The target, a MarR family DNA-binding transcriptional regulator from Enterobacterales: MKNSTEISDEEWLAWRGYRRLAAIITGRIARDISEATGLSGPDFMILMELSNNPHAGLLQRELQEYIEWDKSRLSHQLSRMSSRGLVHRNRNSPSGISVSITDEGRLLLDKARPVHAASVRRNFLDLLTPEDLPELIAINERLRQFGSHIIK

The starting design, a 91-residue minibinder: GPTAEENAELDAHMLADLREIVELVNVDGLTPDEARGPVEAIFFQFFGAPDQEAVNRIVAVLRKYAGDPRAVPEASRQAGEILLAYARRQR

Backbone model:
């Protein structure tokens, strides 16, 4: 009879490894970006998403869904970014608060992009074997499809 | 400026992020030195830049309790006090 809560040693190793490596790699990438540009990890993520919508920007609630933060956490982050001249918040939008990237935000994002790419290569991609890449893509696809069926 | 309620909500978010780091160090094998980046990321997110003295003090707490799953509450409490004290000075 199967014990639904029992996790094997090998399964624990995989889970802890995933959590540990995610933290290490994310931290190294964030450090490389911040040293080159002064942007935090969240600064970079938000600017990237806003740049994909250069014309109108995004509603703040759309950013919440993207970054998976609650309203107060995102509002604090956007306030800090606005005070640094990276984004503009427009409260007069009929659909709610809209957020757009500024010219200064775009200049810093453009500086950060090659730093990010080089860091991802050095700290993650260079460590993979050729066989690892398709396996990782397959795992990511399975997990994304599973998340889509369990949308809360 | 932010209200007392808004500050309390932000404090709760900071402490939750910090507790996640403590769990990584005490339970999941992240070293205290490897945790420096994640700790700095909290500072970047909530204050715009790390304060290295506060970061060093938090990492020292992580070092004191590293690898002991039962110490997660006490490590979180001590590291949290450092973080909250810094947050209050910024207000």
């Amino acid at each position: 009879m199967k014990n639904s809560t029992e996790i094997s040693d090998e399964e624990w190793l995989a889970w802890r490894g995933y959590r540990r490596l995610a933290a290490i790699i994310t931290g190294r990438i964030a450090r490389d970006i911040s040293e080159a540009t002064g942007l935090s990890g969240p600064d970079f993520m938000i600017l990237m998403e806003l740049s994909n919508n250069p014309h109108a920007g995004l509603l703040q609630r759309e950013l919440q869904e993207y970054i998976e933060w609650d309203k107060s956490r995102l509002s604090h982050q956007l306030s800090r970014m606005s005070s640094r001249g990276l984004v503009h918040r427009n409260r007069n939008s009929p659909s709610g608060i809209s957020v757009s990237i500024t010219d200064e935000g775009r200049l810093l994002l453009d500086k950060a992009r090659p730093v990010h790419a080089a860091s991802v290569r050095r700290n993650f991609l260079d460590l993979l074997t050729p066989e690892d890449l398709p396996e990782l893509i397959a795992i990511n696809e399975r997990l994304r499809q599973f998340g889509s069926h369990i949308i809360k | 400026g932010p209200t007392a309620e808004e500050n309390a909500e932000l404090d709760a978010h900071m402490l939750a992020d910090l507790r996640e780091i403590v769990e990584l160090v005490n339970v999941d094998g992240l070293t205290p030195d490897e945790a420096r980046g994640p700790v700095e990321a909290i500072f970047f997110q909530f204050f715009g830049a790390p304060d290295q003295e506060a970061v060093n003090r938090i990492v020292a707490v992580l070092r004191k309790y590293a690898g002991d799953p039962r110490a997660v509450p006490e490590a979180s409490r001590q590291a949290g006090e450092i973080l909250l004290a810094y947050a209050r000075r910024q207000r």

The site was mostly helical and rich in arginine. Binder helix 1 ran from target Ser72, Arg73 and His76 to target Arg16 and Arg19. The following loop and helix 2 met target Arg20 and Ile24, then continued past target Ser34 and Ser40 to target Arg80. All structures and binding effects here were computed, not measured. Residues belong to the binder unless marked as the target's.

## Variant 1: Phe44Arg and Gln45Glu

In helix 2, Phe44 lay against target Ser34 and Ser40, while Gln45 touched target Trp69 and hydrogen-bonded to target Arg73. The variant was predicted to outperform the start and became the working design.

Arg44 kept both serine contacts, hydrogen-bonded to target Ser34 and touched the like-charged target Arg31. Glu45 met target Pro42 and formed a salt bridge with target Arg73, while Leu30 lost target Ala23. The new polar pairings probably outweighed the repulsion, though neither substitution was tested alone.

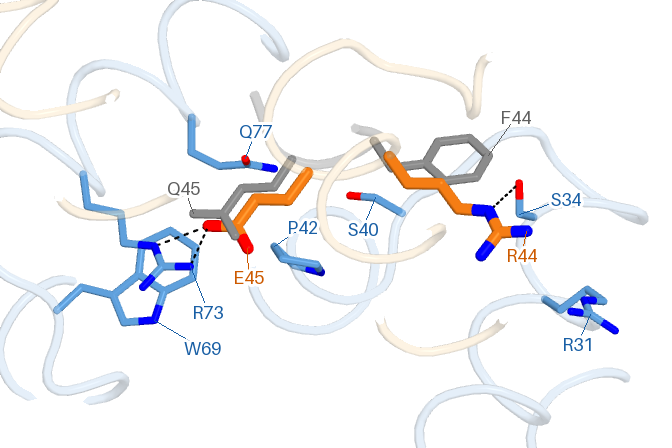
Phe44Arg and Gln45Glu, with old side chains in gray, new ones in orange and target residues, including Arg31, Ser34 and Arg73, in blue. Here and below, any dashes link polar atoms that lie close in one sampled model; the text goes by what most predictions agree on, which may be fewer bonds.

## Variant 2: Arg36Ala and Arg44His

Arg36 in helix 2 only grazed target Arg31, whereas Arg44 contacted target Arg31, Ser34 and Ser40. The pair likely tied on predicted binding, so the working design stayed.

His44 kept target Ser40 and hydrogen-bonded to the backbone of target Gly38. Reduced charge repulsion may have offset the lost contacts.

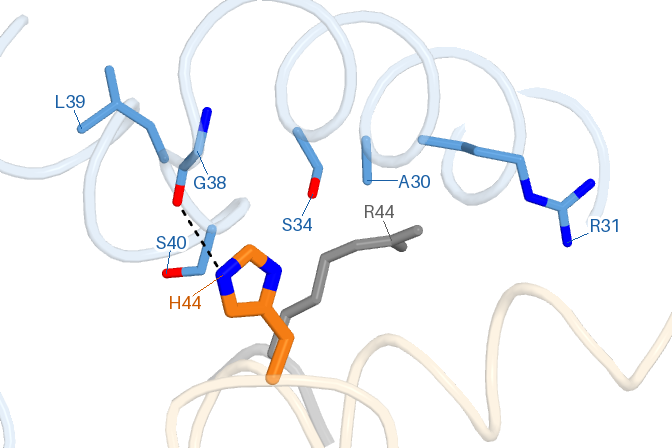
Arg44His with target Arg31, Ser34, Gly38 and Ser40.

## Variant 3: Leu10Gly and Leu30Phe

Leu10 in helix 1 rested on target His76, and Leu30 in the loop on target Arg20 and Ile24. Modelling suggested far poorer binding, and the pair was dropped.

The binder could not be placed reliably. Glycine can destabilize a helix and phenylalanine might have crowded the loop, so either could have been responsible.

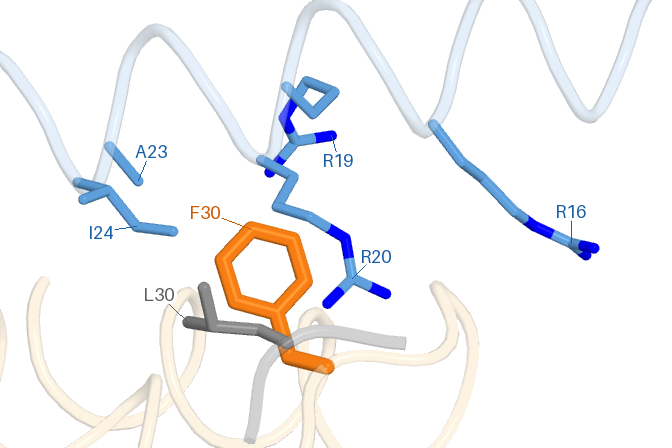
Leu30Phe with target Arg20, Ala23 and Ile24.

## Variant 4: Glu9Asp and Phe46Tyr

Glu9 in helix 1 hydrogen-bonded to target Ser72, and Phe46 in helix 2 brushed target Arg73 and Arg80. The expected effect on affinity was detrimental, and neither substitution was kept.

The shorter Asp9 scarcely reached target Ser72, and Arg44 stopped packing against target Arg31. Tyr46 hydrogen-bonded to target Arg73 and, through its backbone, to target His76. Those bonds apparently did not repay the lost contacts or the possible cost of burying a hydroxyl.

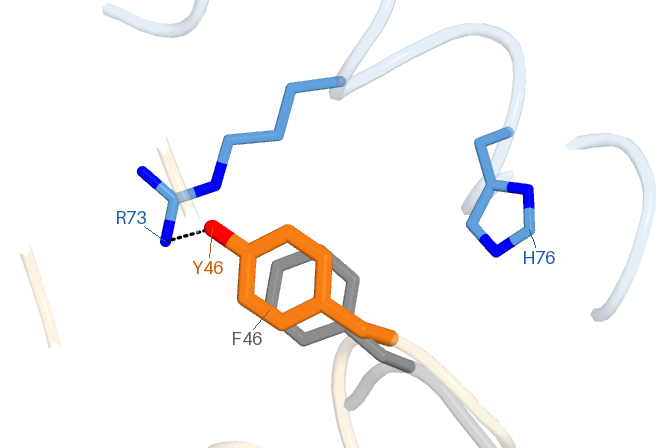
Phe46Tyr with target Arg73 and His76.

## Variant 5: Leu24Ile and Asp28Val

In helix 1, Leu24 leaned on target Arg19, and Asp28 formed salt bridges with target Arg16 and Arg19. The variant was predicted to underperform the working design by a wide margin and was discarded.

No dependable complex emerged. Valine cannot make those salt bridges, and both new residues are beta-branched, which may have weakened the helix.

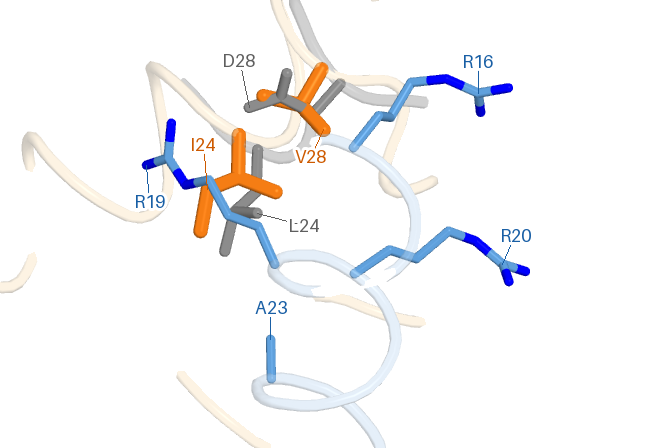
Leu24Ile and Asp28Val with target Arg16, Arg19 and Arg20.

## Variant 6: His13Phe and Gly37Asp

His13 in helix 1 sat against target Arg73, and Gly37 in helix 2 hardly reached target Gly27 and Arg31. This pair likely won on predicted binding and was carried forward.

Phe13 covered target Ser72 and Arg73. Asp37 fitted against target Gly27 and Arg31, taking over Glu40's salt bridge to that arginine, and Arg44's charge no longer sat close to it. Broader packing, better charge pairing or both could explain the gain.

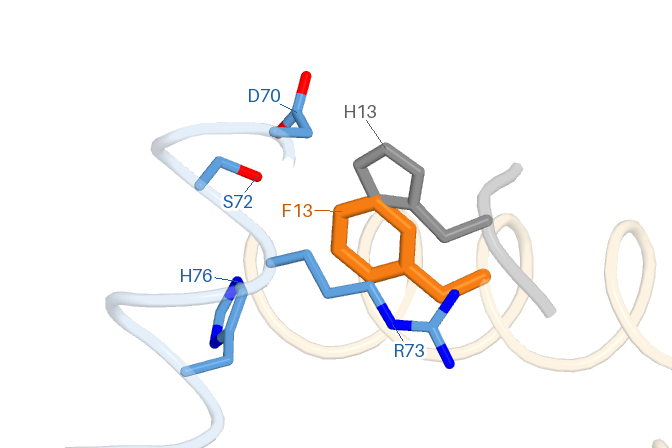
His13Phe with target Asp70, Ser72, Arg73 and His76.

## Variant 7: Glu34Pro and Glu40Ala

In helix 2, Glu34 made a salt bridge with target Arg20 and touched target Ile24, while Glu40 now only skimmed target Arg31. The calculations pointed to much poorer binding, so both glutamates stayed.

The binding mode was uncertain. Proline, lacking both the charge and a backbone amide hydrogen, seemed the likelier cause, but its effect was not isolated.

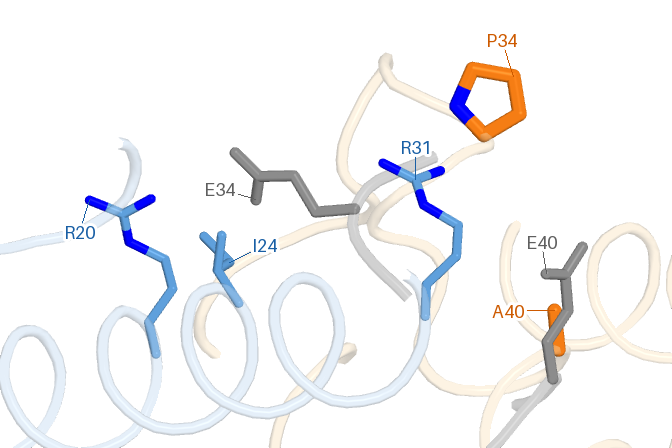
Glu34Pro and Glu40Ala laid onto the earlier design's pose, with target Arg20, Ile24 and Arg31.

## Variant 8: Leu24Arg

Leu24, which lay along target Arg19, was now changed alone. The computed effect on affinity was strongly detrimental, and leucine was retained.

There was no trustworthy arrangement to inspect. Replacing a hydrophobic contact with a positive charge beside target Arg19 and Arg20 plausibly caused repulsion.

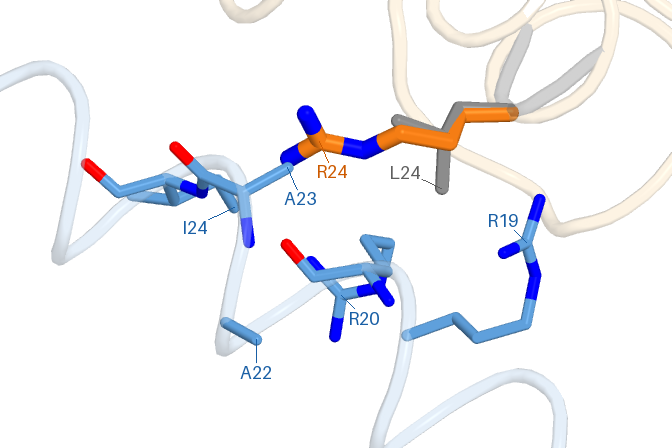
Leu24Arg laid onto the earlier design's pose, with target Arg19, Arg20 and Ala23.

## Variant 9: Phe13Tyr and Glu45Asp

Phe13 contacted target Ser72 and Arg73, while Glu45 touched target Pro42 and paired with target Arg73. The variant was predicted to roughly match the working design and was not adopted.

Tyr13 added hydrogen bonds to target Asp70 and the backbone of target Arg73, and Glu9 gained one to target Ser72. The shorter Asp45 lost the salt bridge, and Glu20 lost its own to target Arg19. Gains and losses may have cancelled.

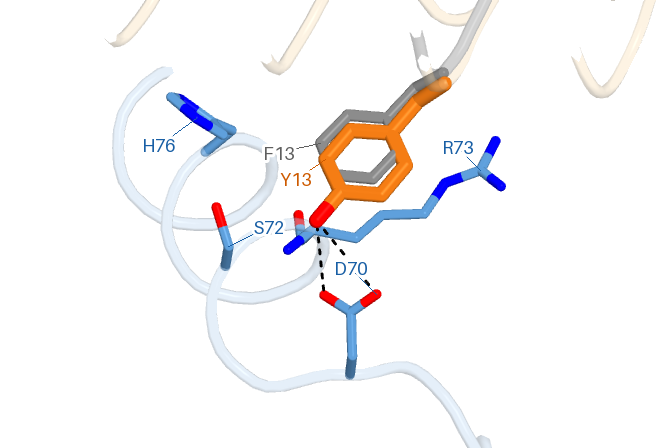
Phe13Tyr with target Asp70, Ser72 and Arg73.

## Variant 10: Glu20Gln

Glu20 in helix 1 formed a salt bridge with target Arg19. The neutral amide likely tied on modelled binding, and glutamate stayed.

Gln20 made no lasting target contact. The bridge was apparently dispensable, perhaps because Asp28 also paired with that arginine.

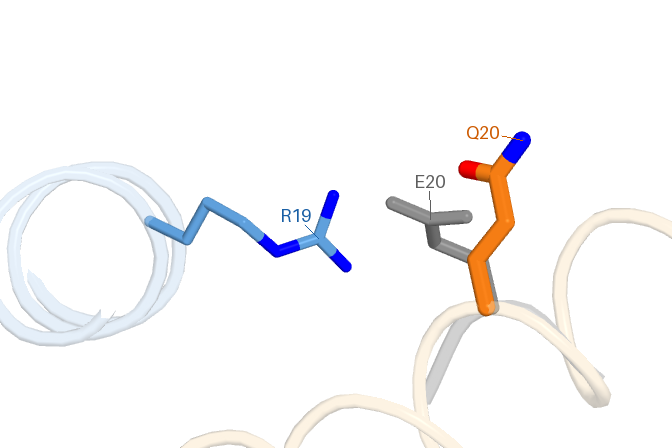
Glu20Gln with target Arg19.

## Variant 11: Phe46Leu

Phe46 made only glancing contact with target Arg73 and Arg80. Modelling the leucine suggested far poorer binding, and it was rejected.

Leu46 just brushed target Arg80, Glu9 switched its hydrogen bond from target His76 to target Ser72, and Arg44 came away from target Arg31. These small shifts did not explain so large a loss. The ring may have supported the binder's own fold.

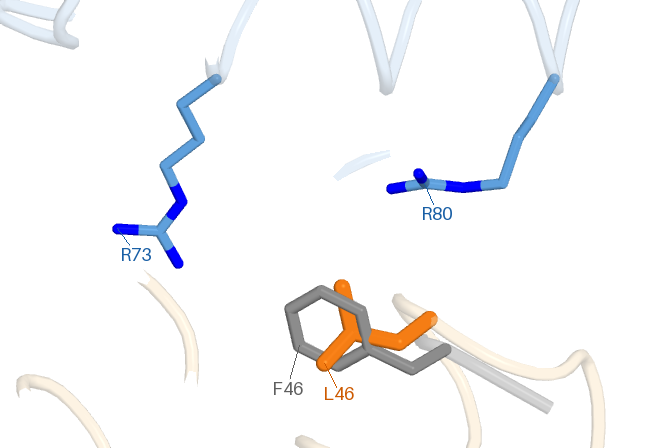
Phe46Leu with target Arg73 and Arg80.

## Variant 12: Asn56Asp and Arg70Glu

Neither Asn56 in helix 3 nor Arg70 in helix 4 had a persistent target contact. Essentially no effect on affinity was expected, and the working design stood.

The new acids made no steady contact either, suggesting that negative charge away from the interface offered little.

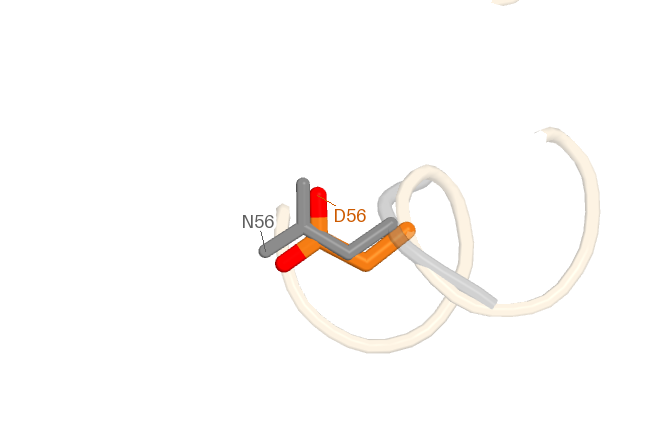
Asn56Asp, with no target residue near enough to draw.

## Variant 13: Pro38Leu

Pro38 in helix 2 lightly touched target Ala23 and Gly27. The variant about matched the working design in predicted binding, so proline remained.

Leu38 packed against both residues, and Leu24 and Leu30 gained contact with target Ala23. The contacts did not explain why this extra packing brought no benefit.

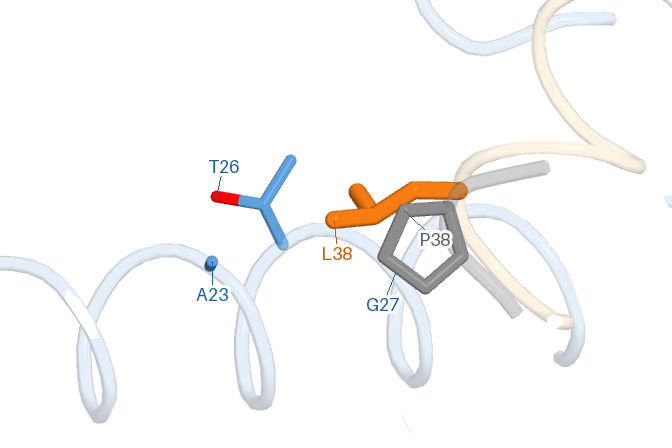
Pro38Leu with target Ala23, Thr26 and Gly27.

## Variant 14: Phe13Glu and Glu23Tyr

In helix 1, Phe13 lay over target Ser72 and Arg73, and Glu23 grazed target Arg19. The pair likely lost heavily on predicted binding and was set aside.

Glu13 touched target Arg73 and hydrogen-bonded to its backbone, but formed no salt bridge and lost target Ser72. Tyr23 stayed peripheral, and Glu6 lost target His76. Removing the ring at position 13 was a plausible cause, though Tyr23 could have contributed.

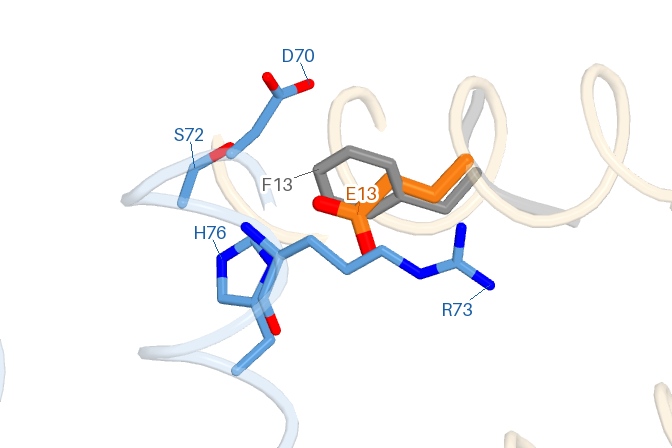
Phe13Glu with target Ser72, Arg73 and His76.

## Variant 15: Leu10Asp

Leu10 in helix 1 rested against target His76. The calculations suggested better binding with aspartate, which joined the working design.

Asp10 kept that contact, hydrogen-bonded to the histidine and formed a salt bridge with target Arg80. Glu9 also settled against target His76. An acid probably suited this basic patch because it added bonds that leucine could not make.

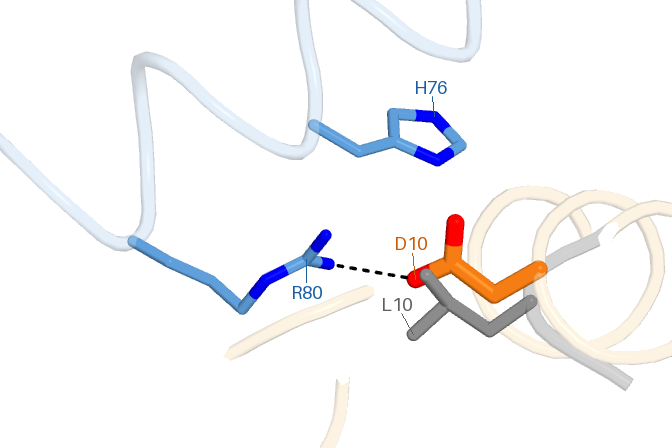
Leu10Asp with target His76 and Arg80.

## The final design

The best design overall was variant 15, carrying Leu10Asp, His13Phe, Gly37Asp, Phe44Arg and Gln45Glu: GPTAEENAEDDAFMLADLREIVELVNVDGLTPDEARDPVEAIFREFFGAPDQEAVNRIVAVLRKYAGDPRAVPEASRQAGEILLAYARRQR

It was predicted to bind far better than the start, with a confidently modelled interface.

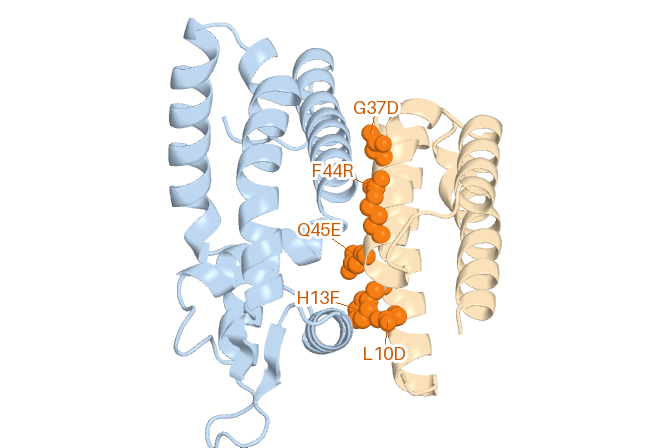
The final complex, with the target in pale blue, the binder in pale orange and side chains that differ from the start as orange spheres.

The predictions favored acids placed directly against target arginines: Asp10 at target Arg80, Asp17 and Glu45 at target Arg73, Asp28 at target Arg16 and Arg19, Glu34 at target Arg20, and Asp37 at target Arg31. Of these, only Asp10 was tested alone. They also favored an aromatic ring at position 13, phenylalanine at 46, leucines at 24 and 30, and a hydrogen-bonding side chain at 44, although much of that evidence came from paired substitutions.

They argued against arginine at 24 and leucine at 46 and, less directly, against glycine, proline or beta-branched replacements at helical contact positions. Distant negative charge and extra bulk at 38 brought no predicted gain.